Researcher: The target is a bacterial 2-aminomuconate deaminase: MTKTANKNQRLNVSSGGAYESVFGYSRAVRVGDDVHVSGTCAPAGNEKSDVYTQTRAALAIIEKALADAGATTSQVVRTVVYLRDINDAEDVARAHLETFDAIRPASTLVQVTSMMRPWQKVEIEAYAKIV

The starting minibinder is: NHTPAEIQNFLALSSLFLRMIERLKQLIKQAEDAGTKAGQKNAKKLKGNLKEIQDDFQDLIKQFA

A model of the two together, with the target as the first chain:
């Protein structure tokens, strides 16, 4: 069975999130072989989770979004990692390494002032190319 | 207890939350005004979304206080 995406085909992936309708965004967008995963934080229930746990939870959501778009985590070419506190970088990097050591995407890690929820410590966006 | 940057961030996020809440209330009203089963179903989902966003806003306020 051959799975083929048209180069010009656009697929908007929704996760049913509360903010999608108010910002007008998708969980991920696929155009041909390019997949763009929106900035992702840990979901509700992680209000007291440490940053390593929040990073793992965000990456799990990203992995599901990639799969829903017909991609795999091994096809990730770039991540952008946003931290509230640069002192958390070591724990975030540990979680990122566990997922990506075999893949080695291009990556950016920077501190930002805020995310939408005050308890969110990390936000990650990802880009994949289906090859 | 708050720096000027923290106050500015709180005010900016508060403004955004208020606008999102207002938009969701408008969408809920539109869904209810349709007078259809599909509109009622959509309104119920949007009310769940509104509750979640209101709770997030309360968390922002609580943490700032």
């Amino acid at each position: 069975m051959t799975k083929t995406a048209n180069k010009n085909q656009r697929l908007n992936v929704s996760s049913g999130g509360a903010y999608e309708s108010v910002f007008g965004y998708s969980r991920a967008v696929r155009v041909g072989d390019d997949v763009h995963v929106s900035g992702t934080c840990a979901p509700a229930g992680n209000e007291k989770s440490d940053v390593y746990t929040q990073t793992r939870a965000a990456l799990a959501i990203i992995e599901k979004a990639l799969a829903d778009a017909g991609a795999t985590t091994s096809q990730v070419v770039r991540t952008v990692v946003y931290l509230r506190d640069i002192n958390d970088a070591e724990d975030v990097a540990r979680a990122h390494l566990e997922t990506f050591d075999a893949i080695r995407p291009a990556s950016t890690l920077v501190q930002v002032t805020s995310m939408m929820r005050p308890w969110q410590k990390v936000e990650i966006e990802a880009y994949a190319k289906i090859v | 207890n708050h720096t000027p940057a923290e106050i500015q961030n709180f005010l900016a996020l508060s403004s955004l939350f208020l606008r999102m809440i207002e938009r969701l209330k408008q969408l809920i009203k539109q869904a209810e005004d349709a007078g259809t089963k599909a509109g009622q179903k959509n309104a119920k989902k949007l009310k769940g979304n509104l509750k979640e966003i209101q709770d997030d806003f309360q968390d922002l306020i609580k943490q700032f206080a």

What does the site look like?

Modeller: All structures and binding effects here are predictions, not experimental findings. Two binder helices cover target residues G16 to F23, part loop and part helix, and the target loop from S114 to P118. On the first helix, L16, F17, M20 and L24 meet a hydrophobic patch formed by target Y19, V22, F23 and M116. The second helix runs past target A18, Y19, R117 and P118.

Researcher: How does M to F at binder position 20 affect the favourability of binding?

Modeller: It is predicted to rise sharply. Both side chains lie against target Y19, V22, F23 and M116, but the rigid ring probably fills this patch better than flexible methionine. Although binder L16 loses touch with target F23, F20 enters the running best.

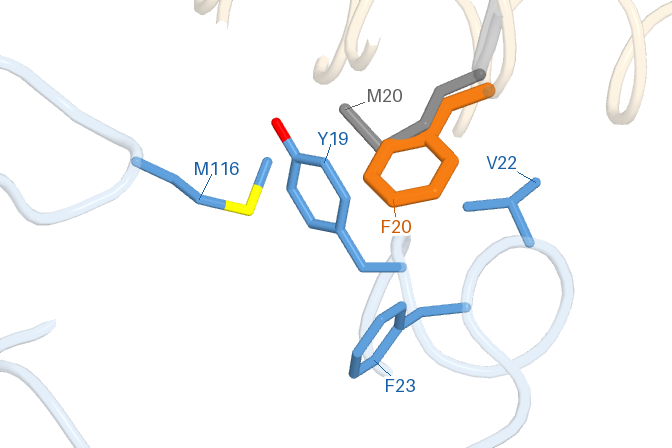
M to F at position 20, with the old side chain gray, the new one orange, and target Y19, V22, F23 and M116 blue. These views use one predicted model apiece and draw its polar contacts as dashes; the description keeps to bonds found in a majority of the models.

Researcher: Does Q to A at position 63 weaken binding?

Modeller: Yes, predicted binding is far weaker. Binder Q63 rests on target P118, while the alanine variant has no reliable placement, leaving the cause uncertain. Q63 stays.

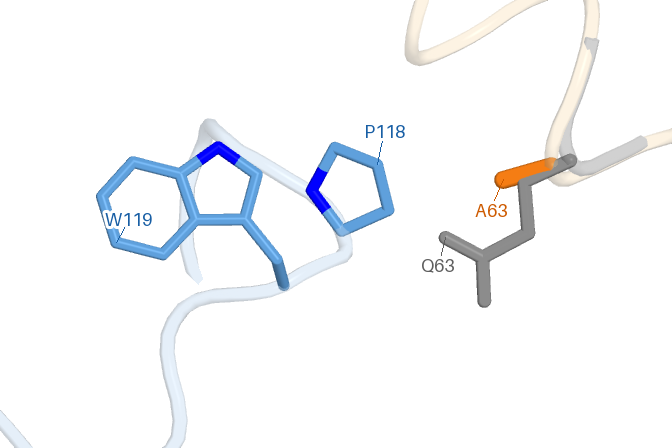
Q to A at position 63, overlaid on the earlier pose beside target P118 and W119.

Researcher: Do L to F at position 24 and D to E at position 56 improve or spoil binding?

Modeller: They are predicted to spoil it badly. Binder L24 touches target V22, and binder D56 makes a hydrogen bond to target Y19 and a salt bridge with target R117. The variant cannot be placed with confidence, and neither swap can be blamed alone.

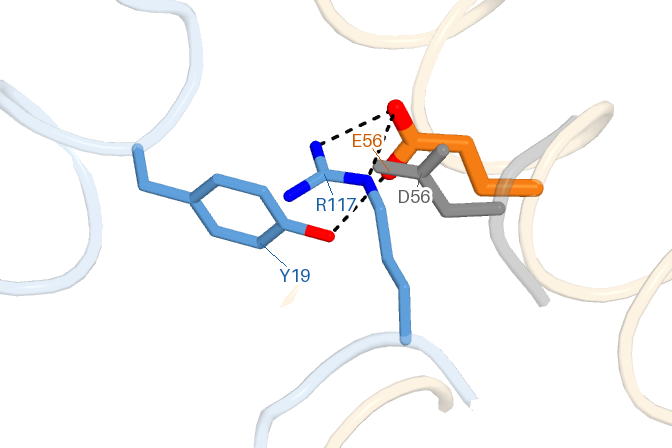
D to E at position 56, near target Y19 and R117.

Researcher: Is N to H at position 9, with D to E at position 56, a gain in affinity?

Modeller: No, computed affinity falls steeply. Position 9 keeps its hydrogen bond to target S114, and E56 still engages target Y19 and R117, but binder E52 loses its salt bridge to that arginine. The longer glutamate may disturb the arrangement, though this step does not isolate it.

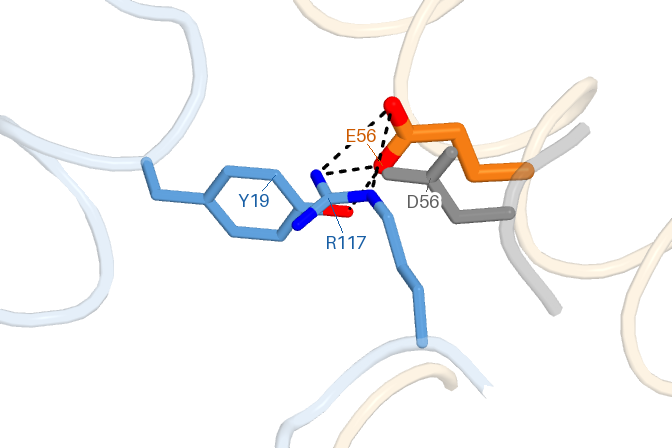
D to E at position 56, with target Y19 and R117.

Researcher: Does Q to L at position 63 reduce binding?

Modeller: Yes, greatly, in the prediction. Leucine might seem suited to replace glutamine against target P118, but no dependable pose emerges to explain the loss.

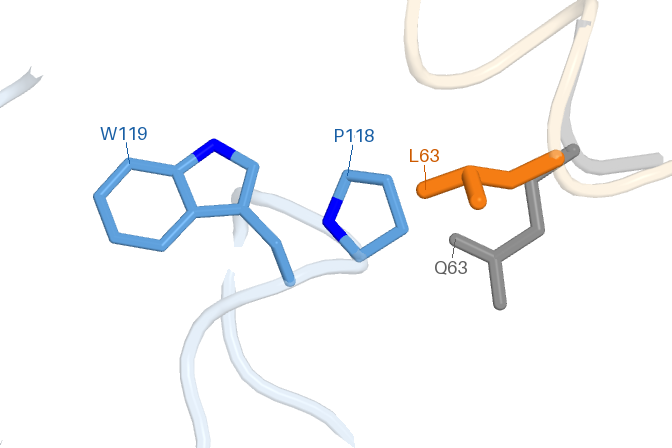
Q to L at position 63, superimposed on the earlier pose near target P118 and W119.

Researcher: Do F to Y at position 17 and Q to W at position 63 improve binding?

Modeller: No, they are predicted to be roughly neutral. Y17 keeps the contacts with target Y19 and M116 and adds a hydrogen bond to the latter's backbone. W63 still meets target P118, and binder L13 gains contact with target M116. These additions bring no clear benefit, so neither swap is kept.

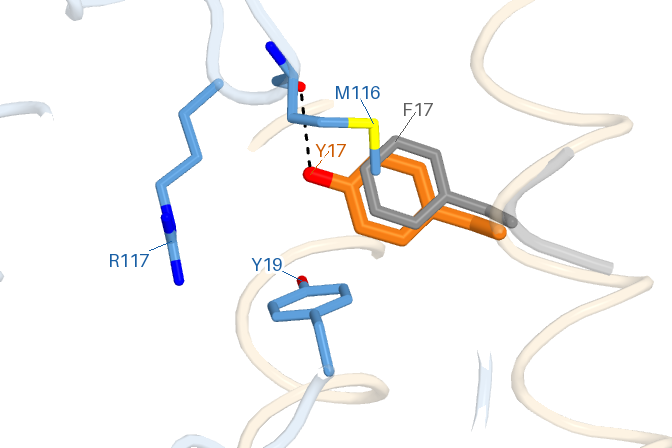
F to Y at position 17, beside target Y19, M116 and R117.

Researcher: How do L to S at position 16 and L to M at position 27 affect binding?

Modeller: It becomes far less favourable in the model. Small, polar serine gives up leucine's contact with target M116, plausibly exposing hydrophobic surface. Position 27 grazes target S21 before and after, and now V22 too, while binder R23 loses its contact with that valine.

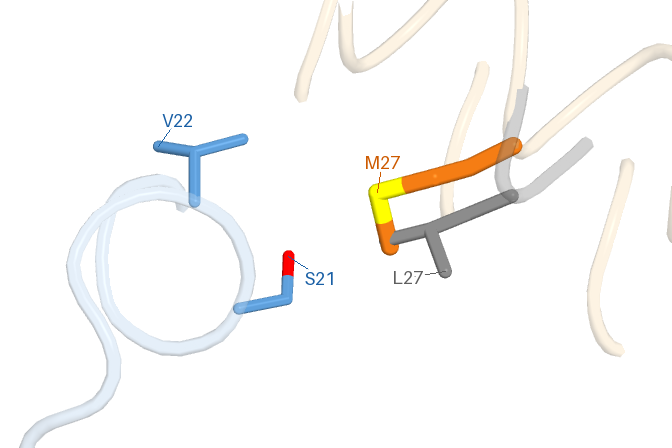
L to M at position 27, near target S21 and V22.

Researcher: Does L to F at position 13 weaken binding?

Modeller: Yes, the predicted loss is large. Binder L13 only brushes target M115 and M116. A ring may not fit there, but without a trustworthy pose that remains a guess.

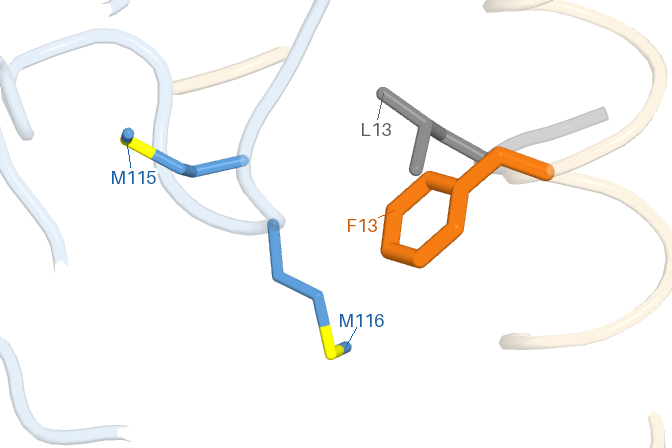
L to F at position 13, overlaid on the earlier pose by target M115 and M116.

Researcher: Do R to F at position 19 and N to H at position 49 help or hurt?

Modeller: They help predicted binding, and both join the running best. H49 keeps asparagine's contact with target A18 and adds a hydrogen bond to the backbone of target G16. Binder F19 grazes target V22, where arginine had no stable contact. The new bond is a plausible reason, but either swap could contribute.

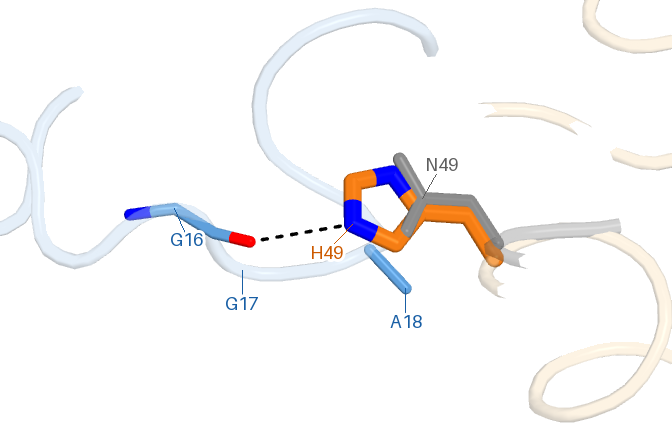
N to H at position 49, beside target G16, G17 and A18.

Researcher: On this background, does Q to A at position 63 gain affinity?

Modeller: No, computed affinity is about unchanged, and Q63 stays. Alanine touches target P118 as glutamine does. The same swap was very costly earlier, so its effect appears to depend on the rest of the binder.

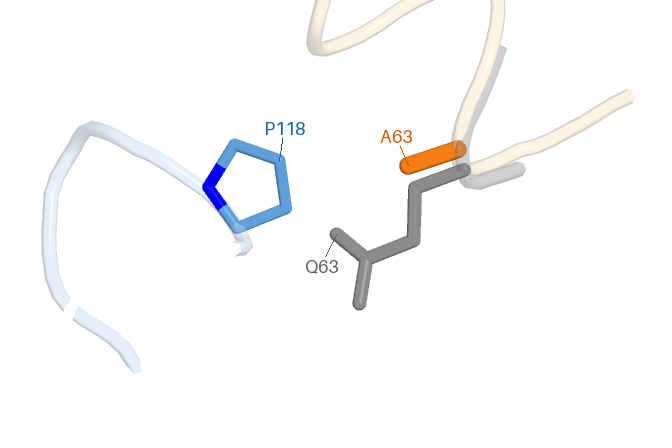
Q to A at position 63, next to target P118.

Researcher: Do H to Q at position 49 and D to W at position 56 reduce binding?

Modeller: Yes, modelled binding drops sharply. Q49 preserves the contacts with target G16 and A18. W56 lies against target A18, Y19 and R117 but lacks aspartate's hydrogen bond and salt bridge, which bulk probably cannot replace. Binder F17 also loses target Y19, and binder E52 loses target A18.

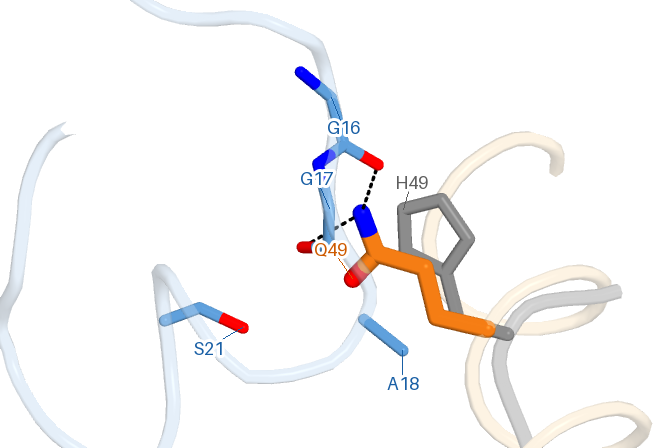
H to Q at position 49, with target G16, G17, A18 and S21.

Researcher: Do H to L at position 49 and D to M at position 59 improve binding?

Modeller: No, predicted binding is worse. L49 still touches target A18, but its side chain cannot hydrogen-bond to target G16. M59 reaches target E47, P118 and W119, whereas aspartate only skimmed the proline. The lost bond may outweigh that extra contact.

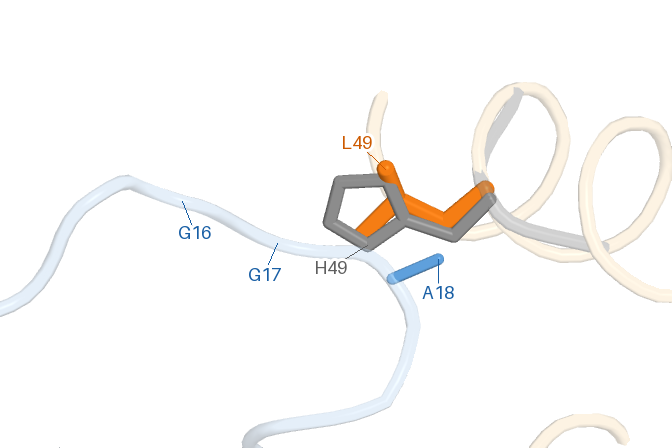
H to L at position 49, near target G16, G17 and A18.

Researcher: What happens to binding with L to F at position 46 and D to A at position 56?

Modeller: Its computed favourability goes down. Position 46 remains at the fringe of target S21. A56 still touches target R117, but the salt bridge and the hydrogen bond to target Y19 are gone, which seems the likelier cause.

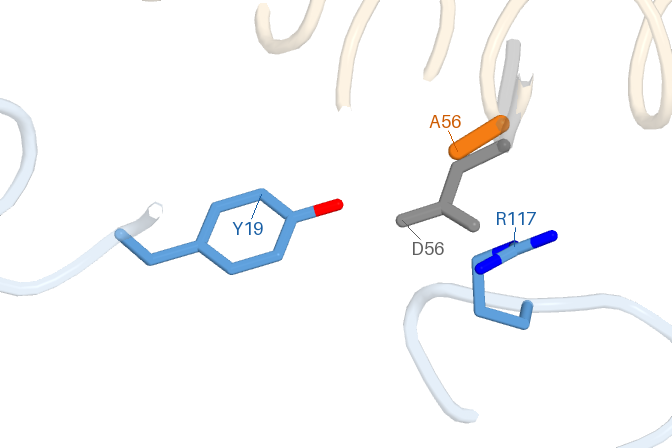
D to A at position 56, beside target Y19 and R117.

Researcher: Do E to D at position 52 and L to Y at position 60 weaken binding?

Modeller: Yes, they are expected to. The shorter D52 scarcely reaches target A18, which glutamate rested against, and binder D56 loses its packing against target R117. Y60 meets target P118 more fully than leucine, apparently without compensating.

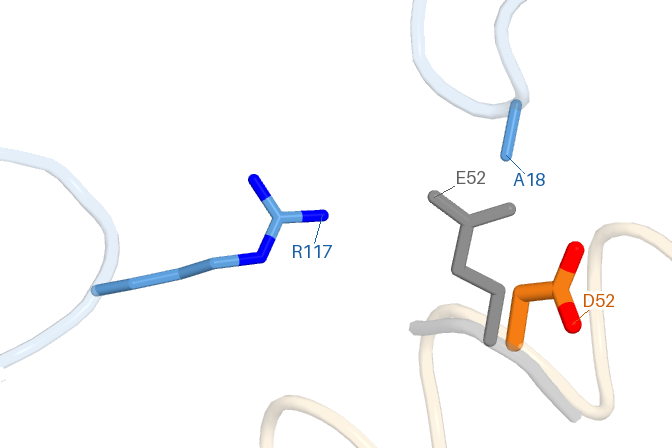
E to D at position 52, with target A18 and R117.

Researcher: Do H to W at position 49 and I to A at position 53 improve or spoil binding?

Modeller: They spoil it severely in the prediction. W49 keeps the hydrogen bond to target G16 and lies against both G16 and A18. A53 retains target Y19 but loses A18. Trimming isoleucine may leave a gap, or tryptophan may crowd the loop.

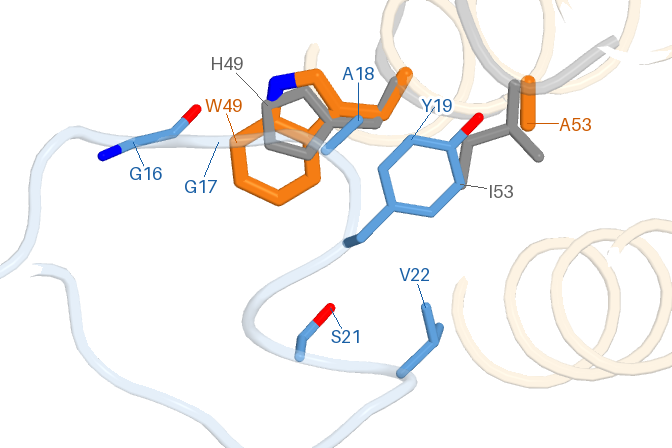
H to W at position 49 and I to A at position 53, among target G16, G17, A18, Y19, S21 and V22.

Researcher: Is L to A at position 24, with Q to A at position 63, a gain in affinity?

Modeller: Yes, predicted affinity improves, and both enter the running best. A24 largely withdraws from target V22, which binder I53 now reaches, while A63 stays on target P118. Since A63 alone was neutral on this background, A24 is the likely contributor, perhaps by letting the helices settle closer.

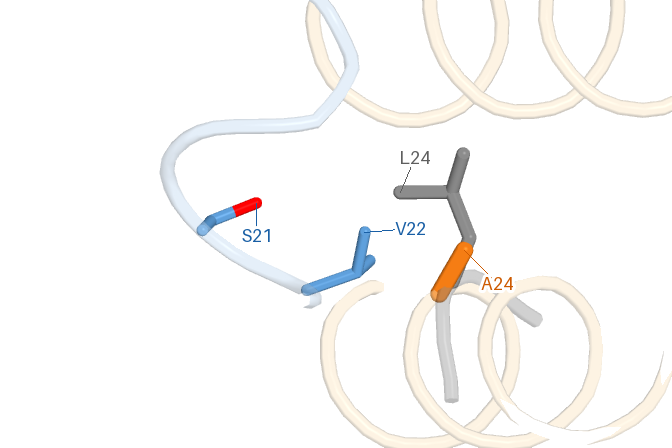
L to A at position 24, near target S21 and V22.

Researcher: Does R to I at position 23 reduce binding?

Modeller: Yes, the model predicts a large reduction. Binder R23 lies against target V22. Shorter, branched isoleucine may lack the reach, but its pose is too uncertain to tell. R23 stays.

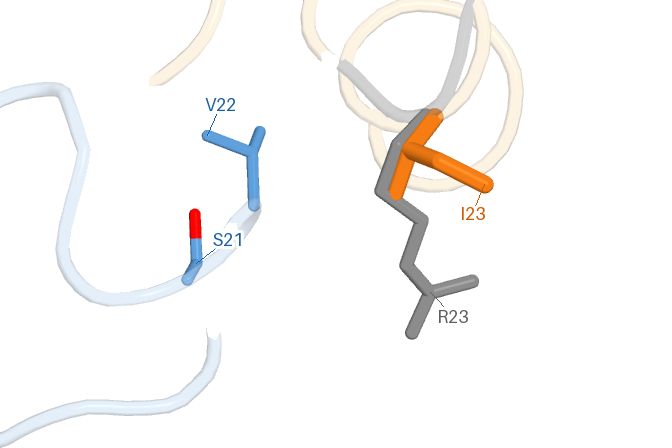
R to I at position 23, superimposed on the earlier pose beside target S21 and V22.

Researcher: Which design is best overall?

Modeller: The one carrying F19, F20, A24, H49 and A63. It is predicted to bind far better than the start, with a confidently modelled interface: NHTPAEIQNFLALSSLFLFFIERAKQLIKQAEDAGTKAGQKNAKKLKGHLKEIQDDFQDLIKAFA

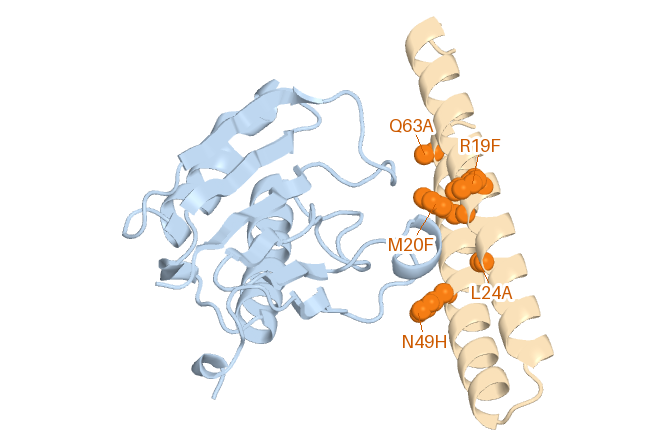
The final complex, with the target pale blue, the binder pale orange and side chains that differ from the start as orange spheres.

Researcher: What does this target want from a binder?

Modeller: The predictions favour a hydrophobic centre, with aromatic F20 supported by L16, F17 and I53, covering target Y19, V22, F23 and M116. Around it they favour aspartate at 56 for target Y19 and R117, a hydrogen-bonding side chain such as histidine at 49 for target G16, and glutamate at 52 against target A18. Near target V22, they prefer long R23 and small A24.

They argue against phenylalanine at 13 and isoleucine at 23. Shrinking 16 or 53 and replacing D56 also look risky, though that evidence comes from paired swaps. Position 63 depends on its background, and extra contacts alone do not ensure better predicted binding.